Fitting an antibody to a RING domain

A small, loop-rich protein surface poses an awkward chemical problem. Its exposed hydrophobic side chains invite close packing, but the charges and backbone groups between them need polar partners once water is pushed aside. The target here, a RING-type E3 ubiquitin transferase from Halteria grandinella (possibly one domain of it), offered such a surface to an antibody Fv.

Target sequence: MDDTSSQGTPAWVQRCSIISKYVKIGEEDVACAICYAAFKDGEDTSTLKCKHQFHPDCVKEWFKKKAICPVCRASARY

Starting antibody: VH: EVKLLESGGGLVKPGGSLKLSCTASGIFIRMLEMSWVRQIPEKRLEWVASINHDSKLYYPDSVAGRFTISRDNVRNILYLQMSSLRSEDTALYYCARGIFRDYWGQGTLVTVSS VL: DIVMTQAAFSNPVTLGTSASISCRSTKSVENSDGDEWFYWYLQKPGQSPQLLIYQADVLASGVPNRFSSSGSGTDFTLRISRVEAEDVGVYYCAQTVELPLTFGGGTKLEIK

A model of the two together, with the target as the first chain:
């Protein structure tokens, strides 16, 4: 079920995030709150309306179930 | 591997104070909601404190004004400062990660007894 | 406060059969967006609680699909198909729709 966004993921989830390159600022690691792995400088991240960042594949899999940010509880819908 | 390790529990008299620690590894707690939940022996679980991703603090009335949750994001340690302890605060204290509390430490025992 | 009520014991079950555990809340656990902030946790003997189900019916990572939850609003049932020995423990329901966060008193699952 890794890449079934058109069939297993509501279309609104796909539209509710922006993919961009991660830019590390300072010494603190920022990590995906789904897999807990730190982002590497320059890798793709998916950013939700609430501004929290995840790996694109992690958020895709997470939102197959519910449209809730795992960091802040905000609805990922518009 | 995620690990949450609580410490700092012990025996204390009523009216006393303790500071609990939860040392985290495998995750960065500064980005997560973190909670303390206690389990009173042979009774239900009771939520005690949360610090959200914005570092806002939440407490039930039973501990408000007596307990303070905080964290050290550099050392990756969550704290619970307890004061004015009462016998009903006797419990095993867990830290738990995230808005769903999907991972819990093993707990540290606080006993409040004269 | 929302009170979560569970029976203290389930009927003892035979290994390989189904078990059901009920939870009732004094208020709906559904928020204004229609999301149900309801959970099941399992505490196995000598262990910390572990999350089984969140958002009323979503299996937590690593939880086998023989666990499921049904119901809505104020009444929820955890169902365990093909009960295994490792399922022994106390099952807690919980809500986070409003503060304070509250847990049920727990239901102990026993094997015959």
């Amino acid at each position: 079920m890794d890449d079934t966004s058109s069939q297993g993921t509501p279309a609104w989830v796909q539209r509710c995030s922006i993919i961009s390159k991660y830019v590390k600022i300072g010494e603190e690691d920022v990590a995906c709150a789904i897999c807990y792995a730190a982002f590497k400088d320059g890798e793709d991240t998916s950013t939700l309306k609430c501004k929290h960042q995840f790996h694109p594949d992690c958020v895709k899999e997470w939102f197959k179930k519910k449209a809730i940010c795992p960091v802040c509880r905000a609805s990922a819908r518009y | 591997e995620v690990k949450l390790l609580e410490s700092g529990g012990g025996l204390v008299k009523p009216g006393g104070s303790l500071k609990l620690s939860c040392t985290a590894s495998g995750i960065f707690i500064r980005m997560l909601e973190m909670s303390w939940v206690r389990q009173i022996p042979e009774k239900r679980l009771e939520w005690v404190a949360s610090i959200n991703h914005d570092s806002k603090l939440y407490y039930p009335d039973s501990v408000a004004g007596r307990f303070t949750i905080s964290r050290d994001n550099v050392r990756n340690i969550l704290y619970l400062q307890m004061s004015s302890l009462r016998s009903e605060d006797t419990a095993l204290y867990y830290c738990a990660r995230g808005i769903f509390r999907d991972y819990w430490g093993q707990g540290t025992l606080v006993t409040v007894s004269s | 406060d929302i009170v979560m009520t569970q029976a203290a014991f389930s009927n003892p079950v035979t290994l390989g059969t189904s078990a059901s555990i009920s939870c009732r809340s004094t208020k709906s656990v559904e928020n204004s967006d229609g999301d149900e902030w309801f959970y099941w946790y399992l505490q196995k003997p000598g262990q910390s609680p572990q999350l089984l189900i969140y958002q009323a019916d979503v299996l937590a990572s690593g939880v086998p699909n023989r666990f499921s939850s049904s119901g809505s609003g104020t009444d929820f049932t955890l169902r365990i198909s093909r009960v295994e020995a490792e399922d022994v423990g106390v099952y807690y329901c919980a809500q986070t729709v409003e503060l304070p966060l509250t847990f049920g008193g727990g239901t102990k699952l026993e094997i015959k």

All structures were modelled, and every effect on binding was calculated rather than measured. Residues are numbered sequentially along each chain, not by an antibody scheme. Each mutant was compared with the baseline, the best design up to that point.

The first mutant changed heavy-chain methionine 31 to leucine, heavy-chain glutamate 33 to aspartate and light-chain valine 58 to glutamine. In CDR-H1, Met31 had rested on target Val30 and Ala31, and Glu33 had formed a salt bridge with target Arg73. Val58, in CDR-L2, had lain against target Lys65 and Lys66. The combination was predicted to impair binding severely. No reliable pose emerged, so contacts could not explain the loss.

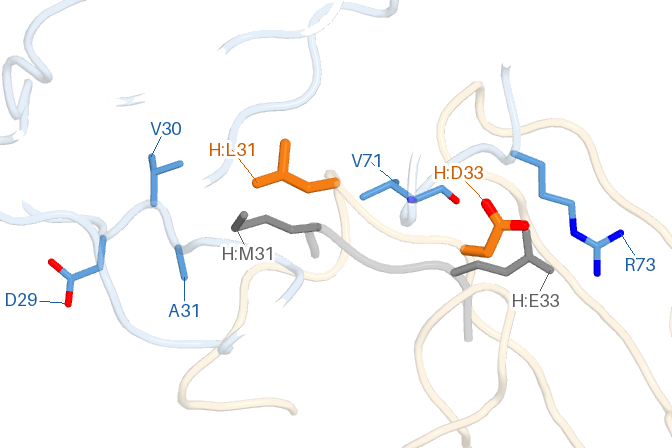
Heavy-chain methionine 31 to leucine and glutamate 33 to aspartate, with old side chains in gray, new ones in orange, and target residues including Val30, Ala31 and Arg73 in blue. Dashes in these pictures mark polar contacts in a single prediction; only those that persist from model to model count as bonds in the text.

Next came heavy-chain arginine 97 to lysine, in CDR-H3, where the arginine had packed against target Tyr36 and hydrogen-bonded to it. This was predicted to improve binding and became the baseline. Lysine kept both interactions, while Tyr36 gained contact with heavy-chain Val2 and lost its packing with heavy-chain Leu32. The slimmer charged group may have let the ring settle more comfortably.

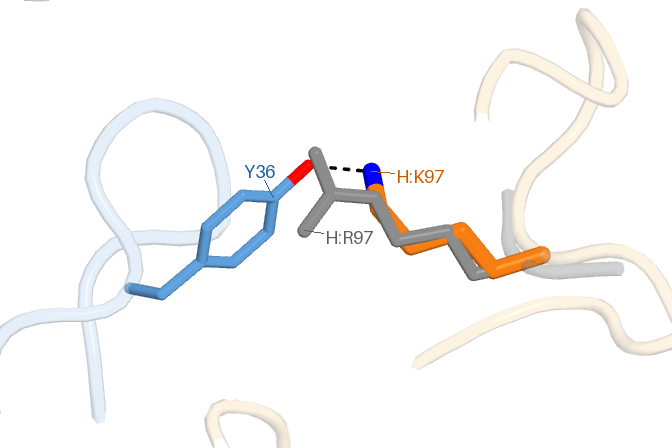
Heavy-chain arginine 97 to lysine, beside target Tyr36.

Heavy-chain isoleucine 27 to leucine was paired with heavy-chain histidine 53 to serine. Ile27, in CDR-H1, had touched target Tyr36, and His53, in CDR-H2, had covered target His52, Val71 and Cys72. Predicted binding hardly moved, and the baseline stayed. Leucine still reached Tyr36, but serine only grazed its patch, suggesting that histidine's packing there had been worth little.

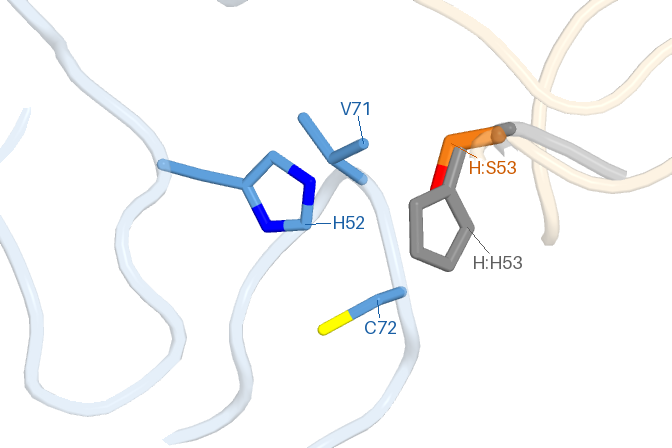
Heavy-chain histidine 53 to serine, near target His52, Val71 and Cys72.

In the light chain, aspartate 35 to serine came with tyrosine 54 to lysine. Asp35, in CDR-L1, had brushed target Ile68, while the framework residue Tyr54 had leaned on target Trp62. The pair was predicted to impair binding greatly, and the complex could not be modelled with confidence. Replacing Trp62's aromatic neighbor with a charge was one plausible cause.

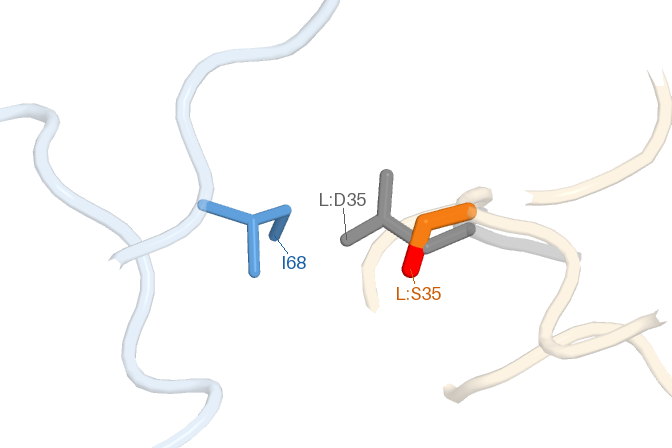
Light-chain aspartate 35 to serine, laid onto the earlier design's pose near target Ile68.

Another mutant combined heavy-chain histidine 53 to methionine, heavy-chain lysine 97 to phenylalanine and light-chain valine 58 to threonine. On the target, His53 had met His52, Val71 and Cys72, Lys97 had hydrogen-bonded to Tyr36, and Val58 had touched Lys65 and Lys66. Predicted binding fell sharply, with no dependable pose. Phenylalanine's side chain could not have supplied lysine's hydrogen bond, though any of the changes might have contributed.

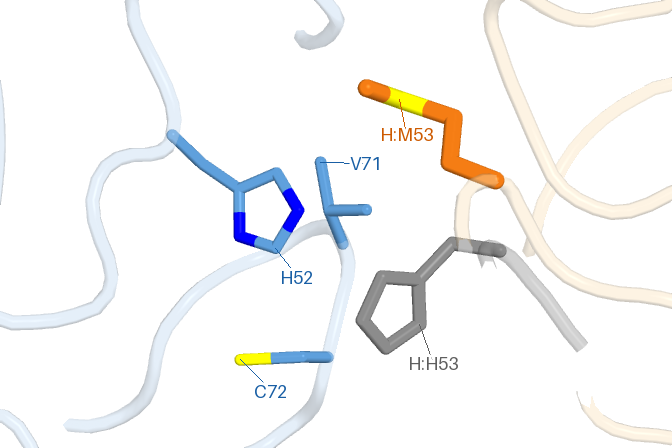
Heavy-chain histidine 53 to methionine, near target His52, Val71 and Cys72.

Heavy-chain methionine 31 to phenylalanine was tried with light-chain valine 97 to tryptophan. Met31 had contacted target Val30 and Ala31, and Val97, in CDR-L3, had just reached target Arg73. These changes were predicted to impair binding badly. The antibody's placement was uncertain, so crowding by the larger rings remained a guess.

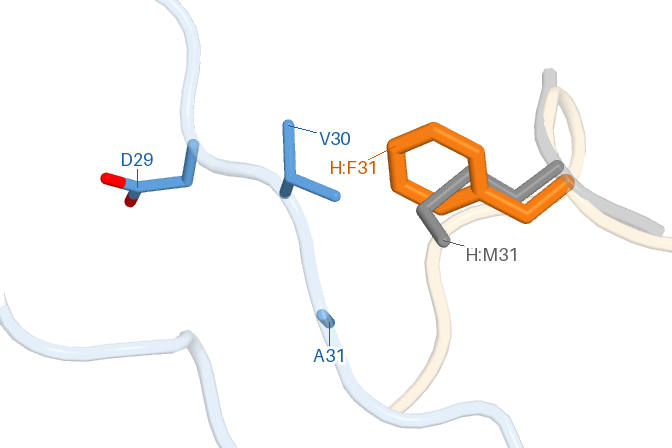
Heavy-chain methionine 31 to phenylalanine, beside target Asp29, Val30 and Ala31.

The following mutant changed heavy-chain methionine 31 to glutamine and histidine 53 to tyrosine. The methionine had sat on target Val30 and Ala31, the histidine on target His52, Val71 and Cys72. Together they were predicted to improve binding, and both entered the baseline. The packing partners were preserved, and Gln31 added a hydrogen bond to the backbone of Ala31. A polar tip probably suited that exposed loop, although the larger ring at 53 could also have helped.

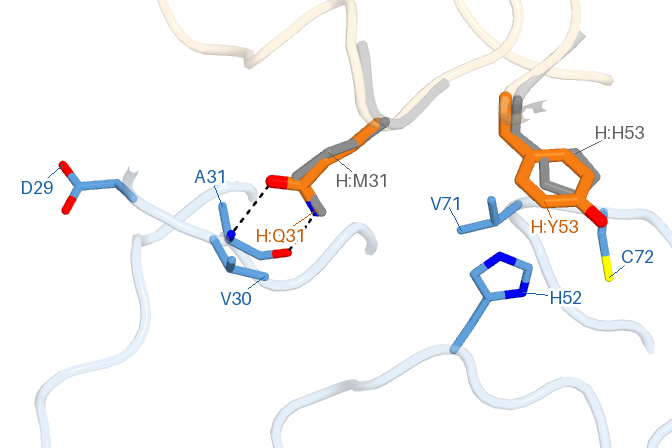
Heavy-chain methionine 31 to glutamine and histidine 53 to tyrosine, with target Val30, Ala31, His52, Val71 and Cys72.

Light-chain tryptophan 37 to aspartate was then combined with light-chain threonine 96 to aspartate. Trp37, in CDR-L1, had packed against target Ile68 and Arg73, whereas Thr96, in CDR-L3, had made no lasting contact. The mutant was predicted to impair binding. Both aspartates formed salt bridges with Arg73, which lost its bridge to heavy-chain Glu33, and target Lys66 switched from light-chain Asp57 to Asp35. Two acids sharing one arginine may have been poor compensation for the missing ring.

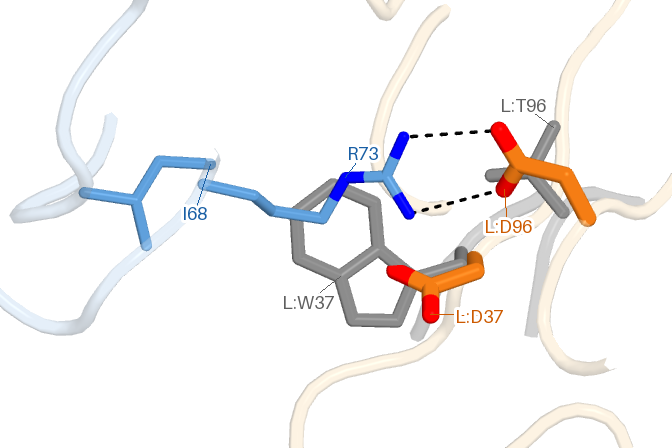
Light-chain tryptophan 37 to aspartate and threonine 96 to aspartate, with target Ile68 and Arg73.

Light-chain threonine 96 to aspartate was also tested alone, again replacing a residue with no steady partner. Predicted binding was essentially unchanged, and the change was not kept. Asp96 still bridged to target Arg73, perhaps earning only enough to pay for shedding water. The previous loss therefore seemed to depend on replacing Trp37 in that setting.

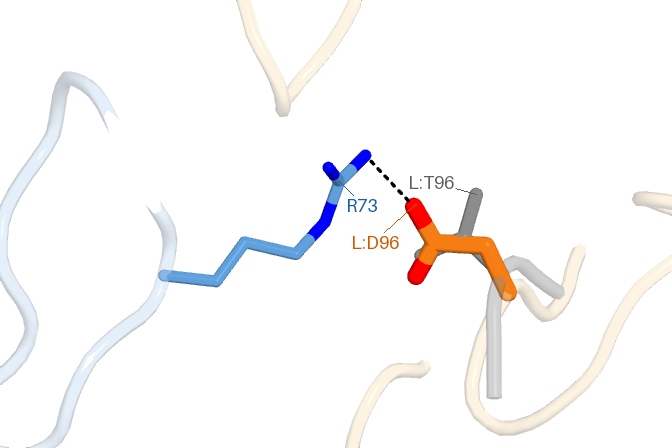
Light-chain threonine 96 to aspartate, beside target Arg73.

Heavy-chain tyrosine 53 to aspartate, heavy-chain phenylalanine 100 to leucine and light-chain valine 58 to isoleucine came together. On the target, Tyr53 had covered His52, Val71 and Cys72, Phe100 of CDR-H3 had met Trp62, and Val58 had met Lys65 and Lys66. This set was predicted to impair binding. Asp53 hydrogen-bonded to His52 and touched Val71 but lost Cys72, Leu100 scarcely reached Trp62, and Ile58 kept both lysines. Reduced aromatic packing was a likely cost.

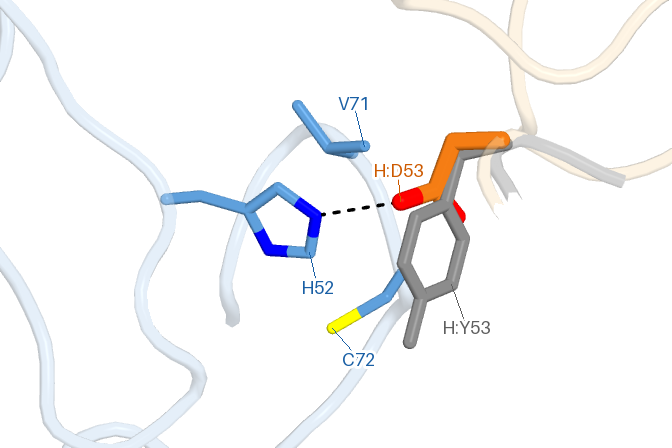
Heavy-chain tyrosine 53 to aspartate, near target His52, Val71 and Cys72.

The next mutant carried heavy-chain leucine 32 to phenylalanine, light-chain tryptophan 37 to aspartate and light-chain threonine 96 to isoleucine. Leu32, in CDR-H1, had skimmed target Ala33 and Tyr36, Trp37 had lain on target Ile68 and Arg73, and Thr96 had lacked a stable contact. The trio was predicted to improve binding and became the baseline.

Phe32 now packed against Ala33 and Tyr36. Asp37 formed a salt bridge with Arg73, while Ile96 packed against that arginine and made a backbone hydrogen bond with it. Heavy-chain Phe100 picked up Ile68 and Arg73, though heavy-chain Glu33 lost its salt bridge. Arg73 may have preferred one acid with hydrophobic neighbors to a pair of acids, but Phe32 could equally have supplied the gain.

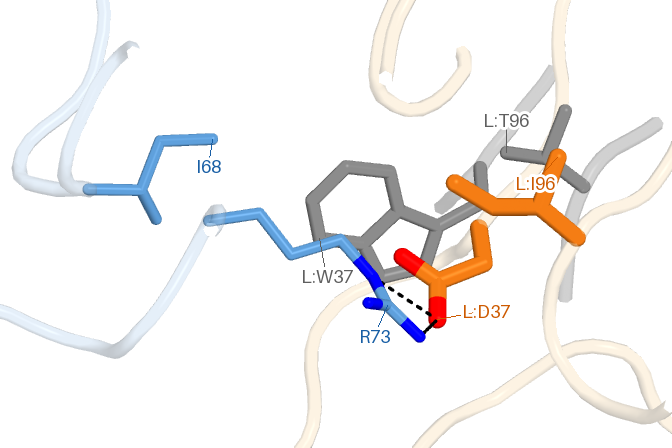
Light-chain tryptophan 37 to aspartate and threonine 96 to isoleucine, with target Ile68 and Arg73.

Heavy-chain glutamine 31 to aspartate and aspartate 54 to glutamate were joined by light-chain aspartate 37 to tryptophan. Gln31 had bonded to the backbone of target Ala31, Asp54 of CDR-H2 had held no steady contact, and Asp37 had paired with target Arg73. A large drop in predicted binding followed, without a trustworthy pose. Losing glutamine's hydrogen-bond donor or the arginine's acidic partner might have been responsible.

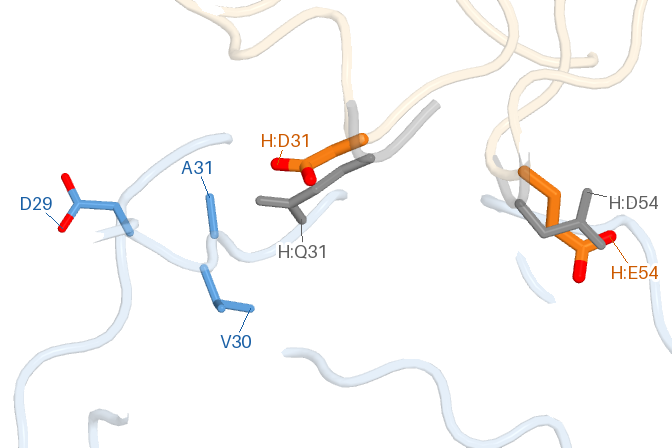
Heavy-chain glutamine 31 to aspartate and aspartate 54 to glutamate, with target Asp29, Val30 and Ala31.

Heavy-chain isoleucine 27 to leucine returned alongside light-chain tyrosine 54 to valine. The old residues had touched target Tyr36 and Trp62, respectively. This pairing was predicted to impair binding severely. Leu27 kept its contact, but Val54 had no consistent hold on the target. Since Leu27 had appeared in a neutral mutant, the missing tyrosine was the likelier cause.

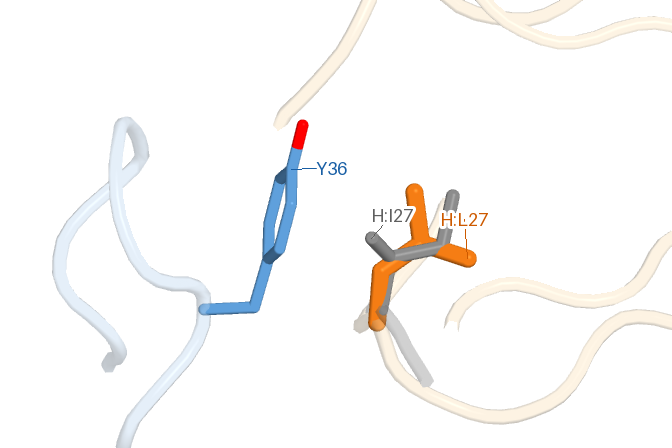
Heavy-chain isoleucine 27 to leucine, beside target Tyr36.

In the heavy chain, phenylalanine 32 to aspartate accompanied tyrosine 53 to isoleucine. Phe32 had rested on target Ala33 and Tyr36, and Tyr53 on target His52, Val71 and Cys72. Binding was predicted to be far weaker. No convincing complex was obtained, though removing two rings plausibly cost packing.

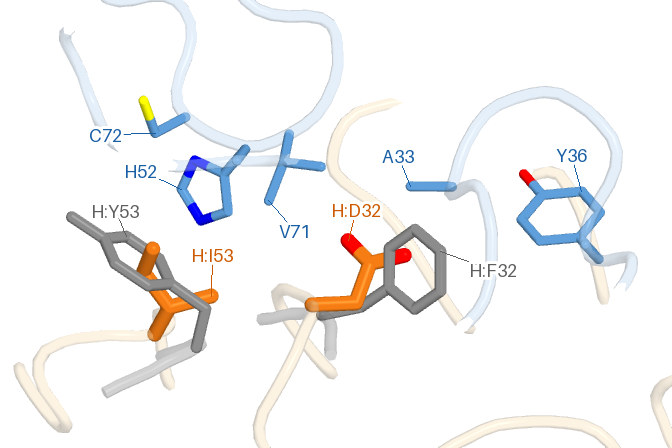
Heavy-chain phenylalanine 32 to aspartate and tyrosine 53 to isoleucine, with target Ala33, Tyr36, His52, Val71 and Cys72.

Heavy-chain glutamine 31 to valine was combined with heavy-chain phenylalanine 100 to leucine. Gln31 had hydrogen-bonded to target Ala31, and Phe100 had spanned target Trp62, Ile68 and Arg73. The changes were predicted to impair binding greatly, leaving the pose unresolved. Valine lacked glutamine's polar tip and leucine offered less surface than phenylalanine, and either could have mattered.

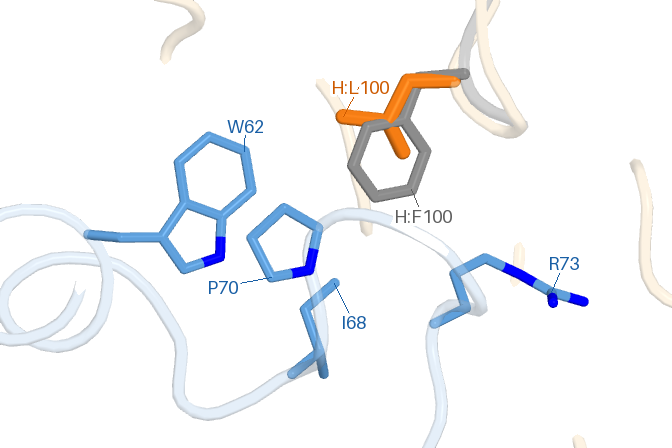
Heavy-chain phenylalanine 100 to leucine, among target Trp62, Ile68, Pro70 and Arg73.

The best design thus carried heavy-chain Gln31, Phe32, Tyr53 and Lys97 with light-chain Asp37 and Ile96. It was predicted to bind far better than the starting antibody, with moderate confidence in the modelled interface.

Final antibody: VH: EVKLLESGGGLVKPGGSLKLSCTASGIFIRQFEMSWVRQIPEKRLEWVASINYDSKLYYPDSVAGRFTISRDNVRNILYLQMSSLRSEDTALYYCAKGIFRDYWGQGTLVTVSS VL: DIVMTQAAFSNPVTLGTSASISCRSTKSVENSDGDEDFYWYLQKPGQSPQLLIYQADVLASGVPNRFSSSGSGTDFTLRISRVEAEDVGVYYCAQIVELPLTFGGGTKLEIK

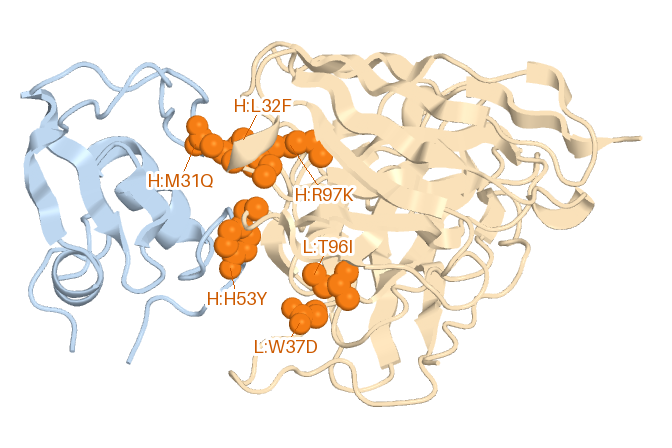
The final complex, with the target in pale blue, the antibody in pale orange and side chains that differ from the start as orange spheres.

The predictions favored surrounding target Tyr36 with a hydrogen-bonding lysine at heavy-chain 97, the only gain traced to a single change, and hydrophobic residues at heavy-chain 27 and 32. They favored a neutral hydrogen-bond donor at heavy-chain 31 for the backbone of target Ala31, and tyrosine at heavy-chain 53 over target His52, Val71 and Cys72. Target Trp62 was best served by aromatic rings at light-chain 54 and heavy-chain 100, and target Arg73 by an acid at light-chain 37 with a hydrophobic neighbor at light-chain 96. Heavy-chain Phe28 and Arg30 also held the target's acidic loop but were never varied. Although most changes were tested in groups, the predictions argued against stripping the rings from this final interface, putting hydrophobic or acidic replacements at heavy-chain 31, or counting on an extra salt bridge to make up for lost packing.